Client: The target is a GntR family regulatory protein from Pseudonocardiaceae.

Target sequence: MPSHPYKALADDIAAKVQRGDLKAGEQLPSIRALAKEYGITTATVQKGLKQLTDDGYVTSVPGLGIFVSEAPEEGTEAPVTIQTVVEQLDALQAAMADLAQRVKHLENRDAR

Starting nanobody, numbered sequentially along the chain: EVQLVESGGGLVQAGGSLRLSCVASGITIGDNGMAWYRQPPGNERDWVATIGRGGTLYADSVKGRFTVSRDNAKNTLYLQMNSLEPEDTATYYCWDEDTDIWGQGTLVTVSS

Co-folded model of the target and the binder:
Amino acid sequence: MPSHPYKALADDIAAKVQRGDLKAGEQLPSIRALAKEYGITTATVQKGLKQLTDDGYVTSVPGLGIFVSEAPEEGTEAPVTIQTVVEQLDALQAAMADLAQRVKHLENRDAR
Amino acid sequence: EVQLVESGGGLVQAGGSLRLSCVASGITIGDNGMAWYRQPPGNERDWVATIGRGGTLYADSVKGRFTVSRDNAKNTLYLQMNSLEPEDTATYYCWDEDTDIWGQGTLVTVSS
Repeated sequence: MPSHPYKALADDIAAKVQRGDLKAGEQLPSIRALAKEYGITTATVQKGLKQLTDDGYVTSVPGLGIFVSEAPEEGTEAPVTIQTVVEQLDALQAAMADLAQRVKHLENRDAR
Repeated sequence: EVQLVESGGGLVQAGGSLRLSCVASGITIGDNGMAWYRQPPGNERDWVATIGRGGTLYADSVKGRFTVSRDNAKNTLYLQMNSLEPEDTATYYCWDEDTDIWGQGTLVTVSS
């Protein structure tokens, strides 16, 4: 049960992302603007944004700001970000390349 | 001089309703970030709700039962408290983010 406004801020923004009120790729207001918008300190906003980033709801882009990630399904695990998918795809491609080399070695042995 | 003065507290039976008022003087509250906190007897001050330019946030323990609002014509912040429970017994404080000023508090007692 949150007794701190940073959790309440994070939960509010996550809910907006989940229902589509904040769309993927949309830029959030600045930390200072969010503090005024929600009636909390900038330190509290920073804690809430860290939770949202850790949970995959937003992504910080240095020099540009904080952007909404793809909305997760309600009641599911932490959302899978595009960056997480790219990392998994790269790992899968590397595993497939390794397996292909093993198969090629086996085929060469059989041919000789 | 900036002052916040809370009123509307009192004794109410469980399940009842109260509306707290926080009248500001020396500032125009406008769309300032403002909040309600409460201090249960013998405990630390806990956050209850915030209101800002674009939104409101509520602690989980009061969500759905309490509503924060304001009336700029009267320069007053409100907390509508419905479905009150004995656990809501506390001194309620108004807070303004821009000035970091607290009111003196209004006591709410909820009897079972």

Consultant: All the structures and binding effects here come from computation, not measurement.

Client: Is the L57V variant predicted to be the better binder?

Consultant: No, it is predicted to be worse. Valine shortens this side chain in the binder's CDR2 loop and branches closer to the backbone. Neither design has a reliably modelled position on the target, so no contact explains the drop. The starting design remains our template, the best design so far.

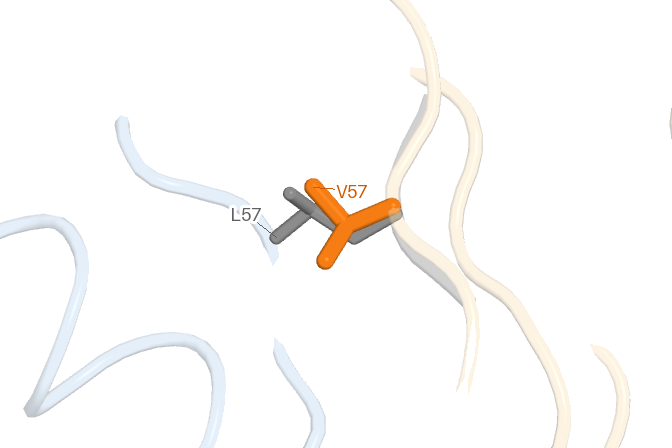
Close-up of L57V with the old binder overlaid on the new pose, the old side chain gray, the new one orange, and no target residue (blue when shown) near enough to draw. Here and below, any dashes link polar atoms that lie close in one sampled model; only those that persist from model to model count as bonds in the text.

Client: Can I order R53Y without worrying about losing binding?

Consultant: No, binding is expected to drop. The mutation trades a long, positive CDR2 side chain for a bulky aromatic one. The binder's placement is uncertain with either, leaving the cause open.

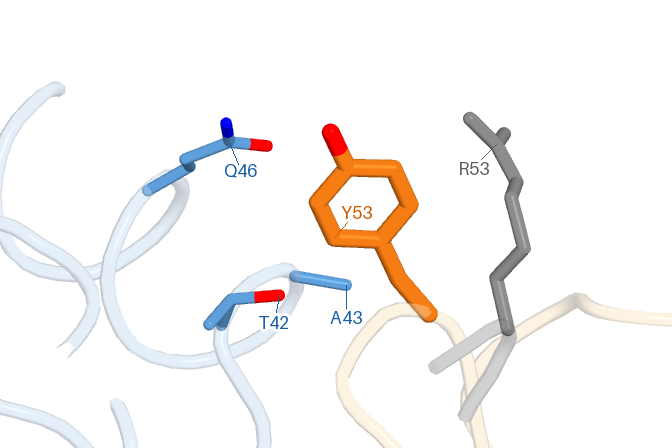
R53Y with target Thr42, Ala43 and Gln46, the old binder overlaid on the new pose.

Client: If L57Q went into the binder, would the complex be more or less stable?

Consultant: Less stable, by prediction. Glutamine puts a polar amide in place of leucine's hydrophobic tip. Since valine also does worse, leucine's shape may matter along with its greasiness, though there are no dependable contacts to check.

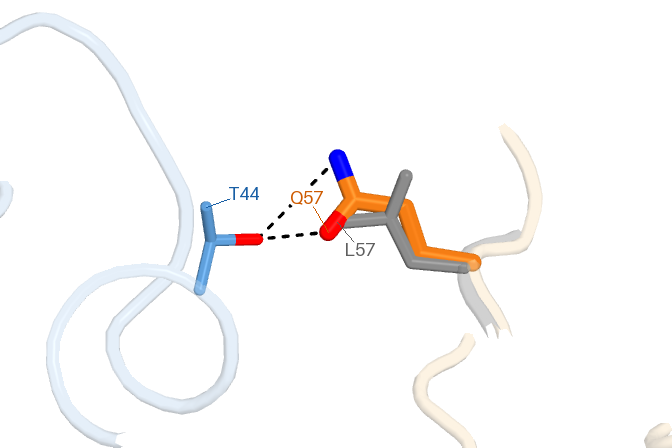
L57Q with target Thr44, the old binder overlaid on the new pose.

Client: Evaluate the effect of G54L on affinity for the target.

Consultant: Predicted affinity decreases. Glycine lets a loop such as CDR2 turn in ways other residues resist. Leucine could restrict that turn, but neither complex is defined well enough to say.

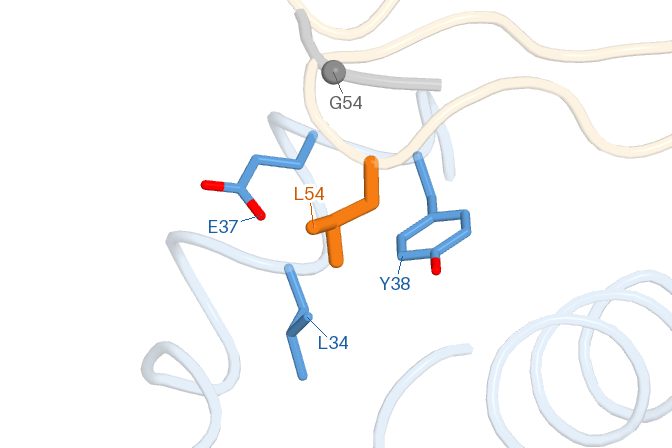
G54L with target Leu34, Glu37 and Tyr38.

Client: What's the effect of G33A on binding?

Consultant: Negative, as modelled. It adds only a methyl group to the binder's CDR1. The docking stays ambiguous, so I can't tie the loss to any target residue.

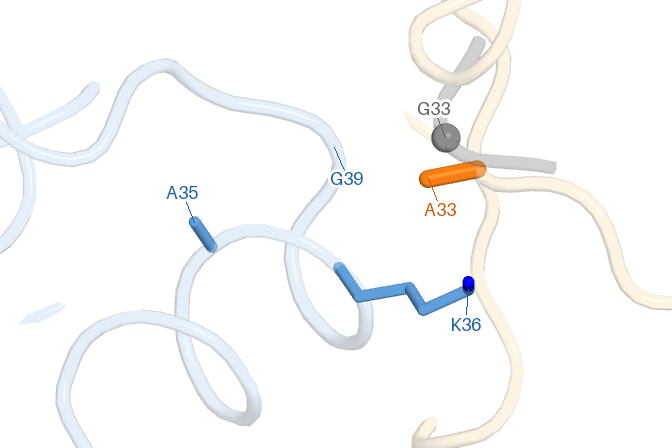
G33A with target Ala35, Lys36 and Gly39.

Client: Does G33Y make a better binder in the predictions?

Consultant: No, a worse one. Both a small and a large side chain now lose to glycine here, which suggests that CDR1 needs the space or the flexibility. There is still no trustworthy interface to confirm that.

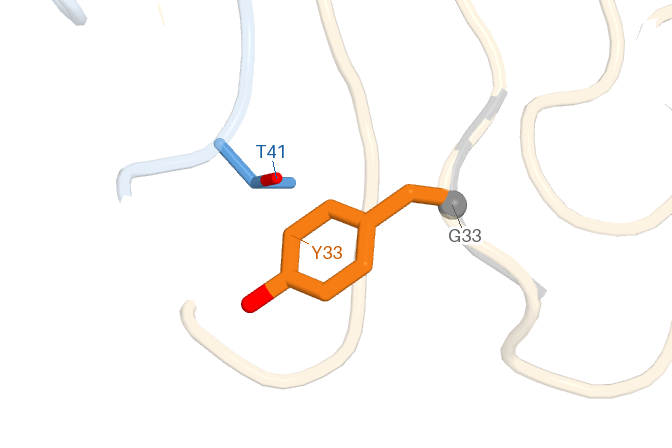
G33Y with target Thr41, the old binder overlaid on the new pose.

Client: Could I order E97F and expect to keep binding?

Consultant: No, the prediction is for weaker binding. This replaces an acidic side chain in the binder's CDR3 with a hydrophobic ring. Neither version finds a convincing place on the target, so the reason is unclear.

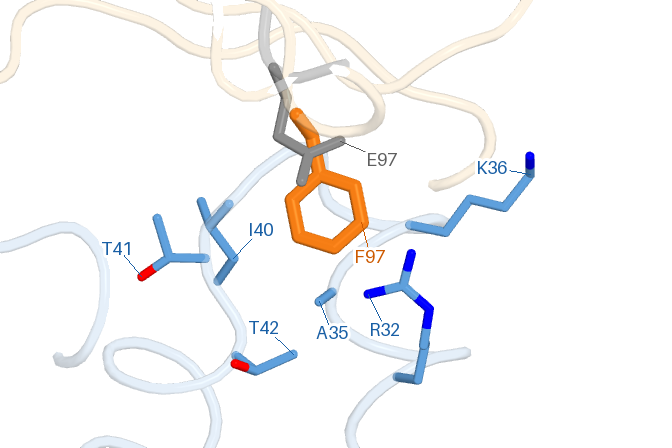
E97F with target Arg32, Ala35, Lys36, Ile40, Thr41 and Thr42.

Client: Would G54Y make the complex more or less stable?

Consultant: It is computed to be less stable. Tyrosine, like leucine, adds bulk and limits backbone freedom in CDR2. I infer a preference for glycine, although the geometry of the complex remains unresolved.

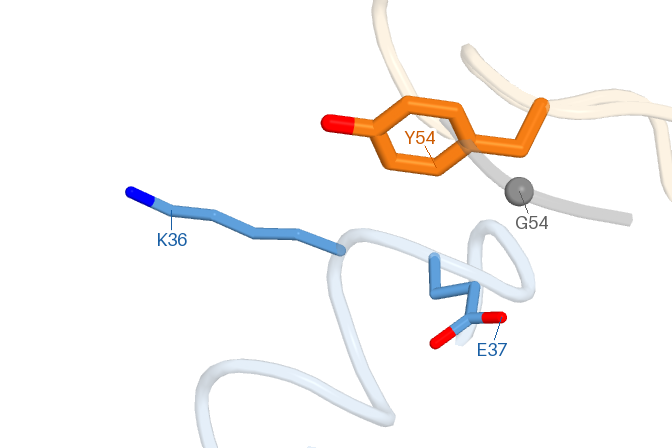
G54Y with target Lys36 and Glu37.

Client: How would you evaluate the effect of R53S on affinity?

Consultant: Predicted affinity increases. With Arg53 the binder has no clear placement. With serine it settles onto the target, and the backbone of Ser53 hydrogen-bonds to the backbone of target Lys36, near the end of a helix.

A small side chain plausibly lets CDR2 come close enough for that bond, which would also explain why tyrosine is no help. Removing a positive charge near a lysine may contribute. The R53S variant becomes the template.

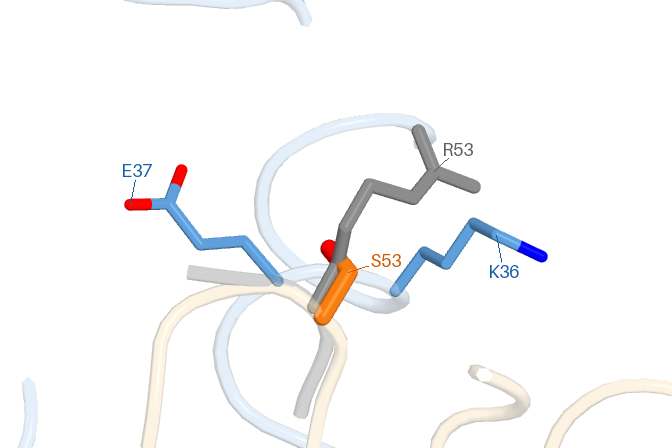
R53S with target Lys36 and Glu37.

Client: What does D31Y do to binding?

Consultant: Negative is the prediction. In the template, Asp31 of CDR1 forms a salt bridge with target Lys36. Neutral tyrosine cannot supply that charge pairing, and the variant has no reliable placement. The bridge probably helps hold the binder in position.

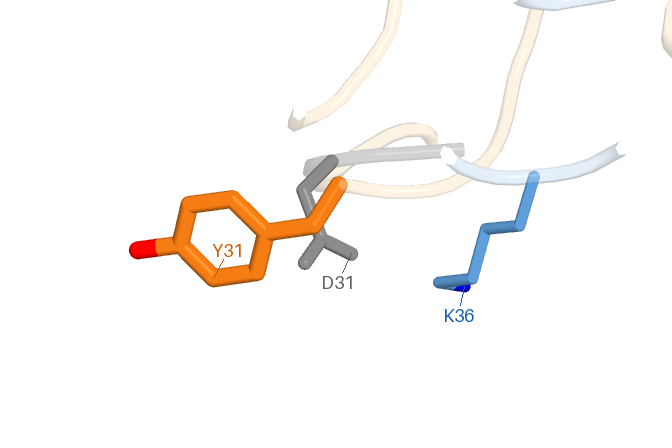
D31Y with target Lys36, the variant overlaid on the earlier design's pose.

Client: Is G52L predicted to bind better than the template?

Consultant: No, far worse. Gly52 in CDR2 only grazes target Lys36, Glu37 and Gly39, and with leucine the binder's position becomes uncertain. Light contact need not mean spare room: glycine may be what allows the two backbones to lie so close.

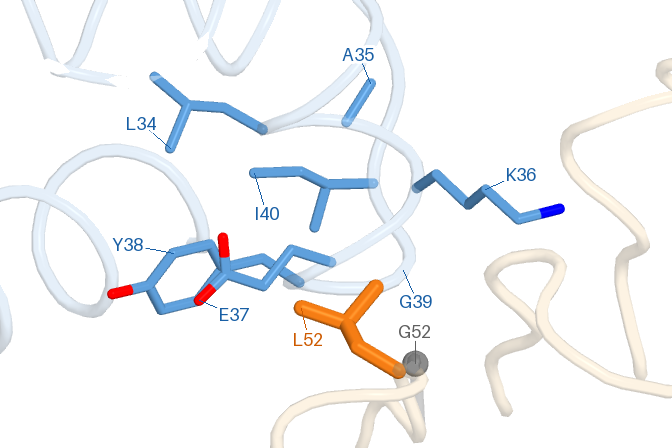
G52L with target residues Leu34 through Ile40, the variant overlaid on the earlier design's pose.

Client: Can I order T50I without risking binding?

Consultant: No, binding is expected to fall sharply. Thr50 in CDR2 hydrogen-bonds to the backbone of target Tyr38 and rests against Gly39 and Ile40 in the following loop. Isoleucine keeps the branching but is larger and has no hydroxyl. The well-defined complex is lost, perhaps for both reasons.

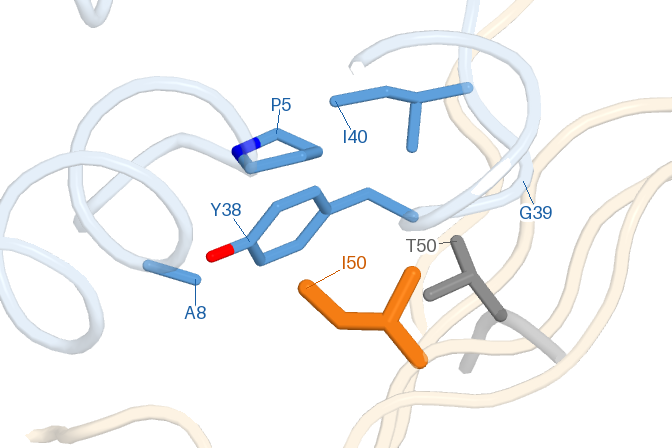
T50I with target Pro5, Ala8, Tyr38, Gly39 and Ile40.

Client: With T50K in the binder, is the complex more or less stable?

Consultant: Much less stable in the model, with no dependable arrangement left. Lysine can donate hydrogen bonds, but its amine sits at the end of a long chain. Taken with isoleucine, this suggests that the spot beside target Tyr38 and Gly39 needs a side chain that is both short and polar.

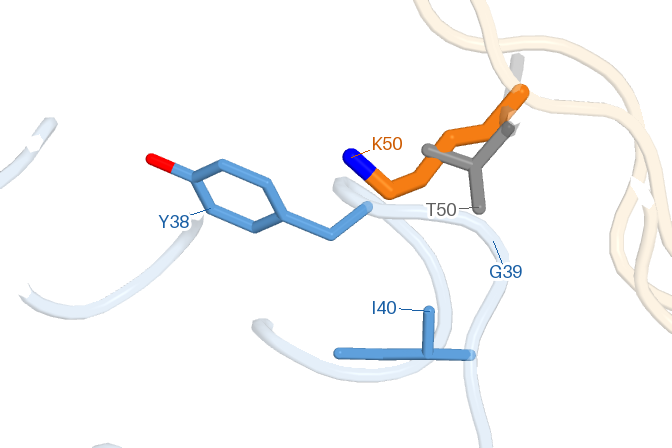
T50K with target Tyr38, Gly39 and Ile40.

Client: Assess the effect of A59H on affinity.

Consultant: Computed affinity decreases. Ala59 in CDR2 just brushes Ser3, near the target's N-terminus, whereas the histidine variant has no secure placement. The ring may crowd that segment, though so faint a contact explains little.

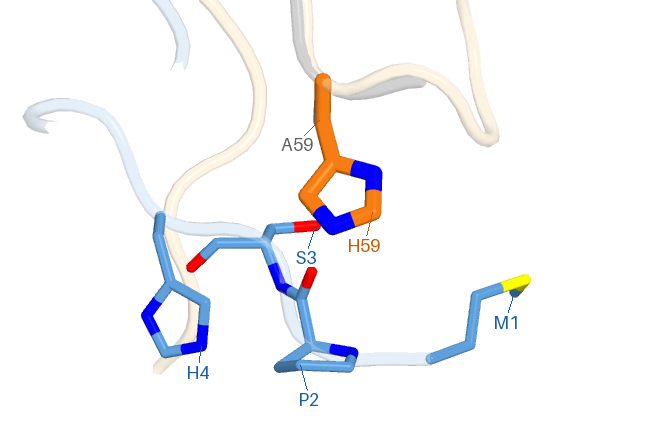
A59H with target Met1, Pro2, Ser3 and His4, the variant overlaid on the earlier design's pose.

Client: What's your verdict on G52E?

Consultant: Negative, and the predicted loss is large. Glutamate goes where the binder's glycine skims target Lys36, Glu37 and Gly39, and the binder again loses its defined position. Repulsion from Glu37 is possible, but uncharged leucine also does far worse, so lack of room is the simpler inference.

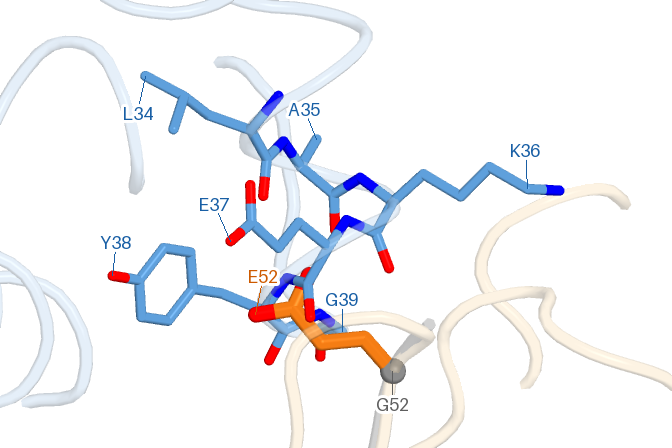
G52E with target residues Leu34 through Gly39, the variant overlaid on the earlier design's pose.

Client: Is the G55R variant predicted to be the better binder?

Consultant: Yes, it is predicted to be better. Gly55 in CDR2 hardly reaches target Glu37. Arg55 forms a salt bridge and a backbone-to-backbone hydrogen bond with that residue, and lies against both it and Tyr38. These gains apparently outweigh having the positive charge of target Lys16 nearby.

Elsewhere, binder Asp60 picks up contacts with target Met1 and Pro2, including a backbone hydrogen bond to Pro2, so the benefit may not be entirely local. The template now carries R53S and G55R.

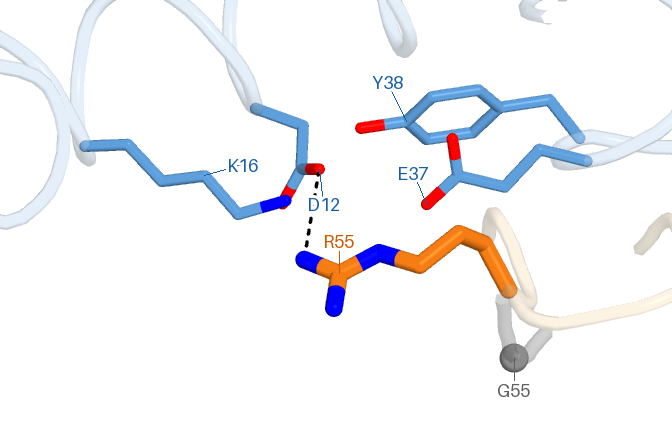
G55R with target Asp12, Lys16, Glu37 and Tyr38.

Client: Can I order L57I without worrying about binding?

Consultant: No, expect a steep drop in binding. In the template, binder Leu57 nestles against Ala8, Leu9 and Tyr38, a hydrophobic patch on the target's helices. With isoleucine, no convincing complex emerges. The two residues are the same size but branch at different carbons, so leucine's exact shape seems to matter. That fits the valine and glutamine results on the starting design too.

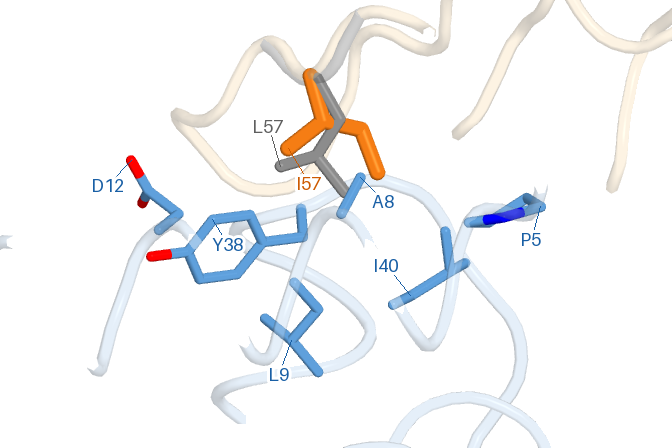
L57I with target Pro5, Ala8, Leu9, Asp12, Tyr38 and Ile40, the variant overlaid on the earlier design's pose.

Client: If E97Q went in, would the complex be more or less stable?

Consultant: More stable, according to the prediction. Glu97 in CDR3 lies against target Ile40 and Thr41 and hydrogen-bonds to the Thr41 backbone. Gln97 keeps that bond and the Ile40 contact, but no longer packs against Thr41.

The contacts alone don't explain the gain. A neutral amide may be easier to bury than an unpaired charge while still making the hydrogen bond, which phenylalanine's ring cannot do. E97Q joins the template.

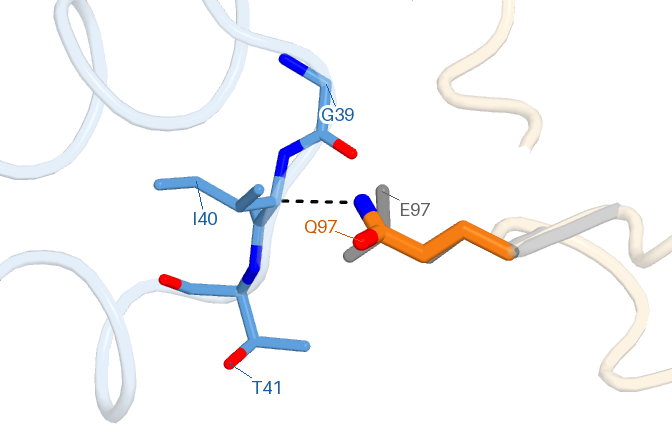
E97Q with target Gly39, Ile40 and Thr41.

Client: Which design is best overall?

Consultant: The one combining R53S, G55R and E97Q. It is predicted to bind far better than the starting design, although confidence in its modelled interface is only moderate.

Final sequence: EVQLVESGGGLVQAGGSLRLSCVASGITIGDNGMAWYRQPPGNERDWVATIGSGRTLYADSVKGRFTVSRDNAKNTLYLQMNSLEPEDTATYYCWDQDTDIWGQGTLVTVSS

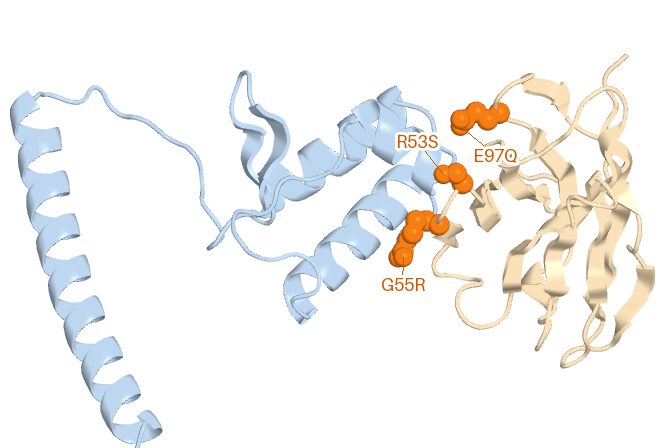
The whole final complex, with the target pale blue, the binder pale orange and the side chains that differ from the start as orange spheres.

Client: So what does this target want from a binder?

Consultant: The predictions favor a CDR2 that fits closely against the target's helix end and adjoining loop, from Lys36 to Thr41. Binder Ser53, Gly54 and Arg55 all make backbone hydrogen bonds with target Glu37, and Ser53 also bonds to Lys36. That approach seems to need glycine at 52 and 54, a small residue at 53, and a short, polar threonine at 50, against target Gly39.

They also favor two charge pairs: binder Asp31 with target Lys36, and binder Arg55 with target Glu37. Position 57 is best as leucine, on target Ala8, Leu9 and Tyr38. Position 97 suits a neutral, polar glutamine that reaches the target's Thr41 backbone. Framework Trp47 covers target Ser3, His4, Pro5 and Ala8, though no variant tests its importance.

The predictions argue against added bulk at binder positions 33, 50, 52, 54 and 59, aromatic rings at 31, 53 and 97, and even conservative replacements for Leu57. Two like-charge pairings remain as possible weak points: binder Arg55 near target Lys16, and binder Asp60 near target Asp11.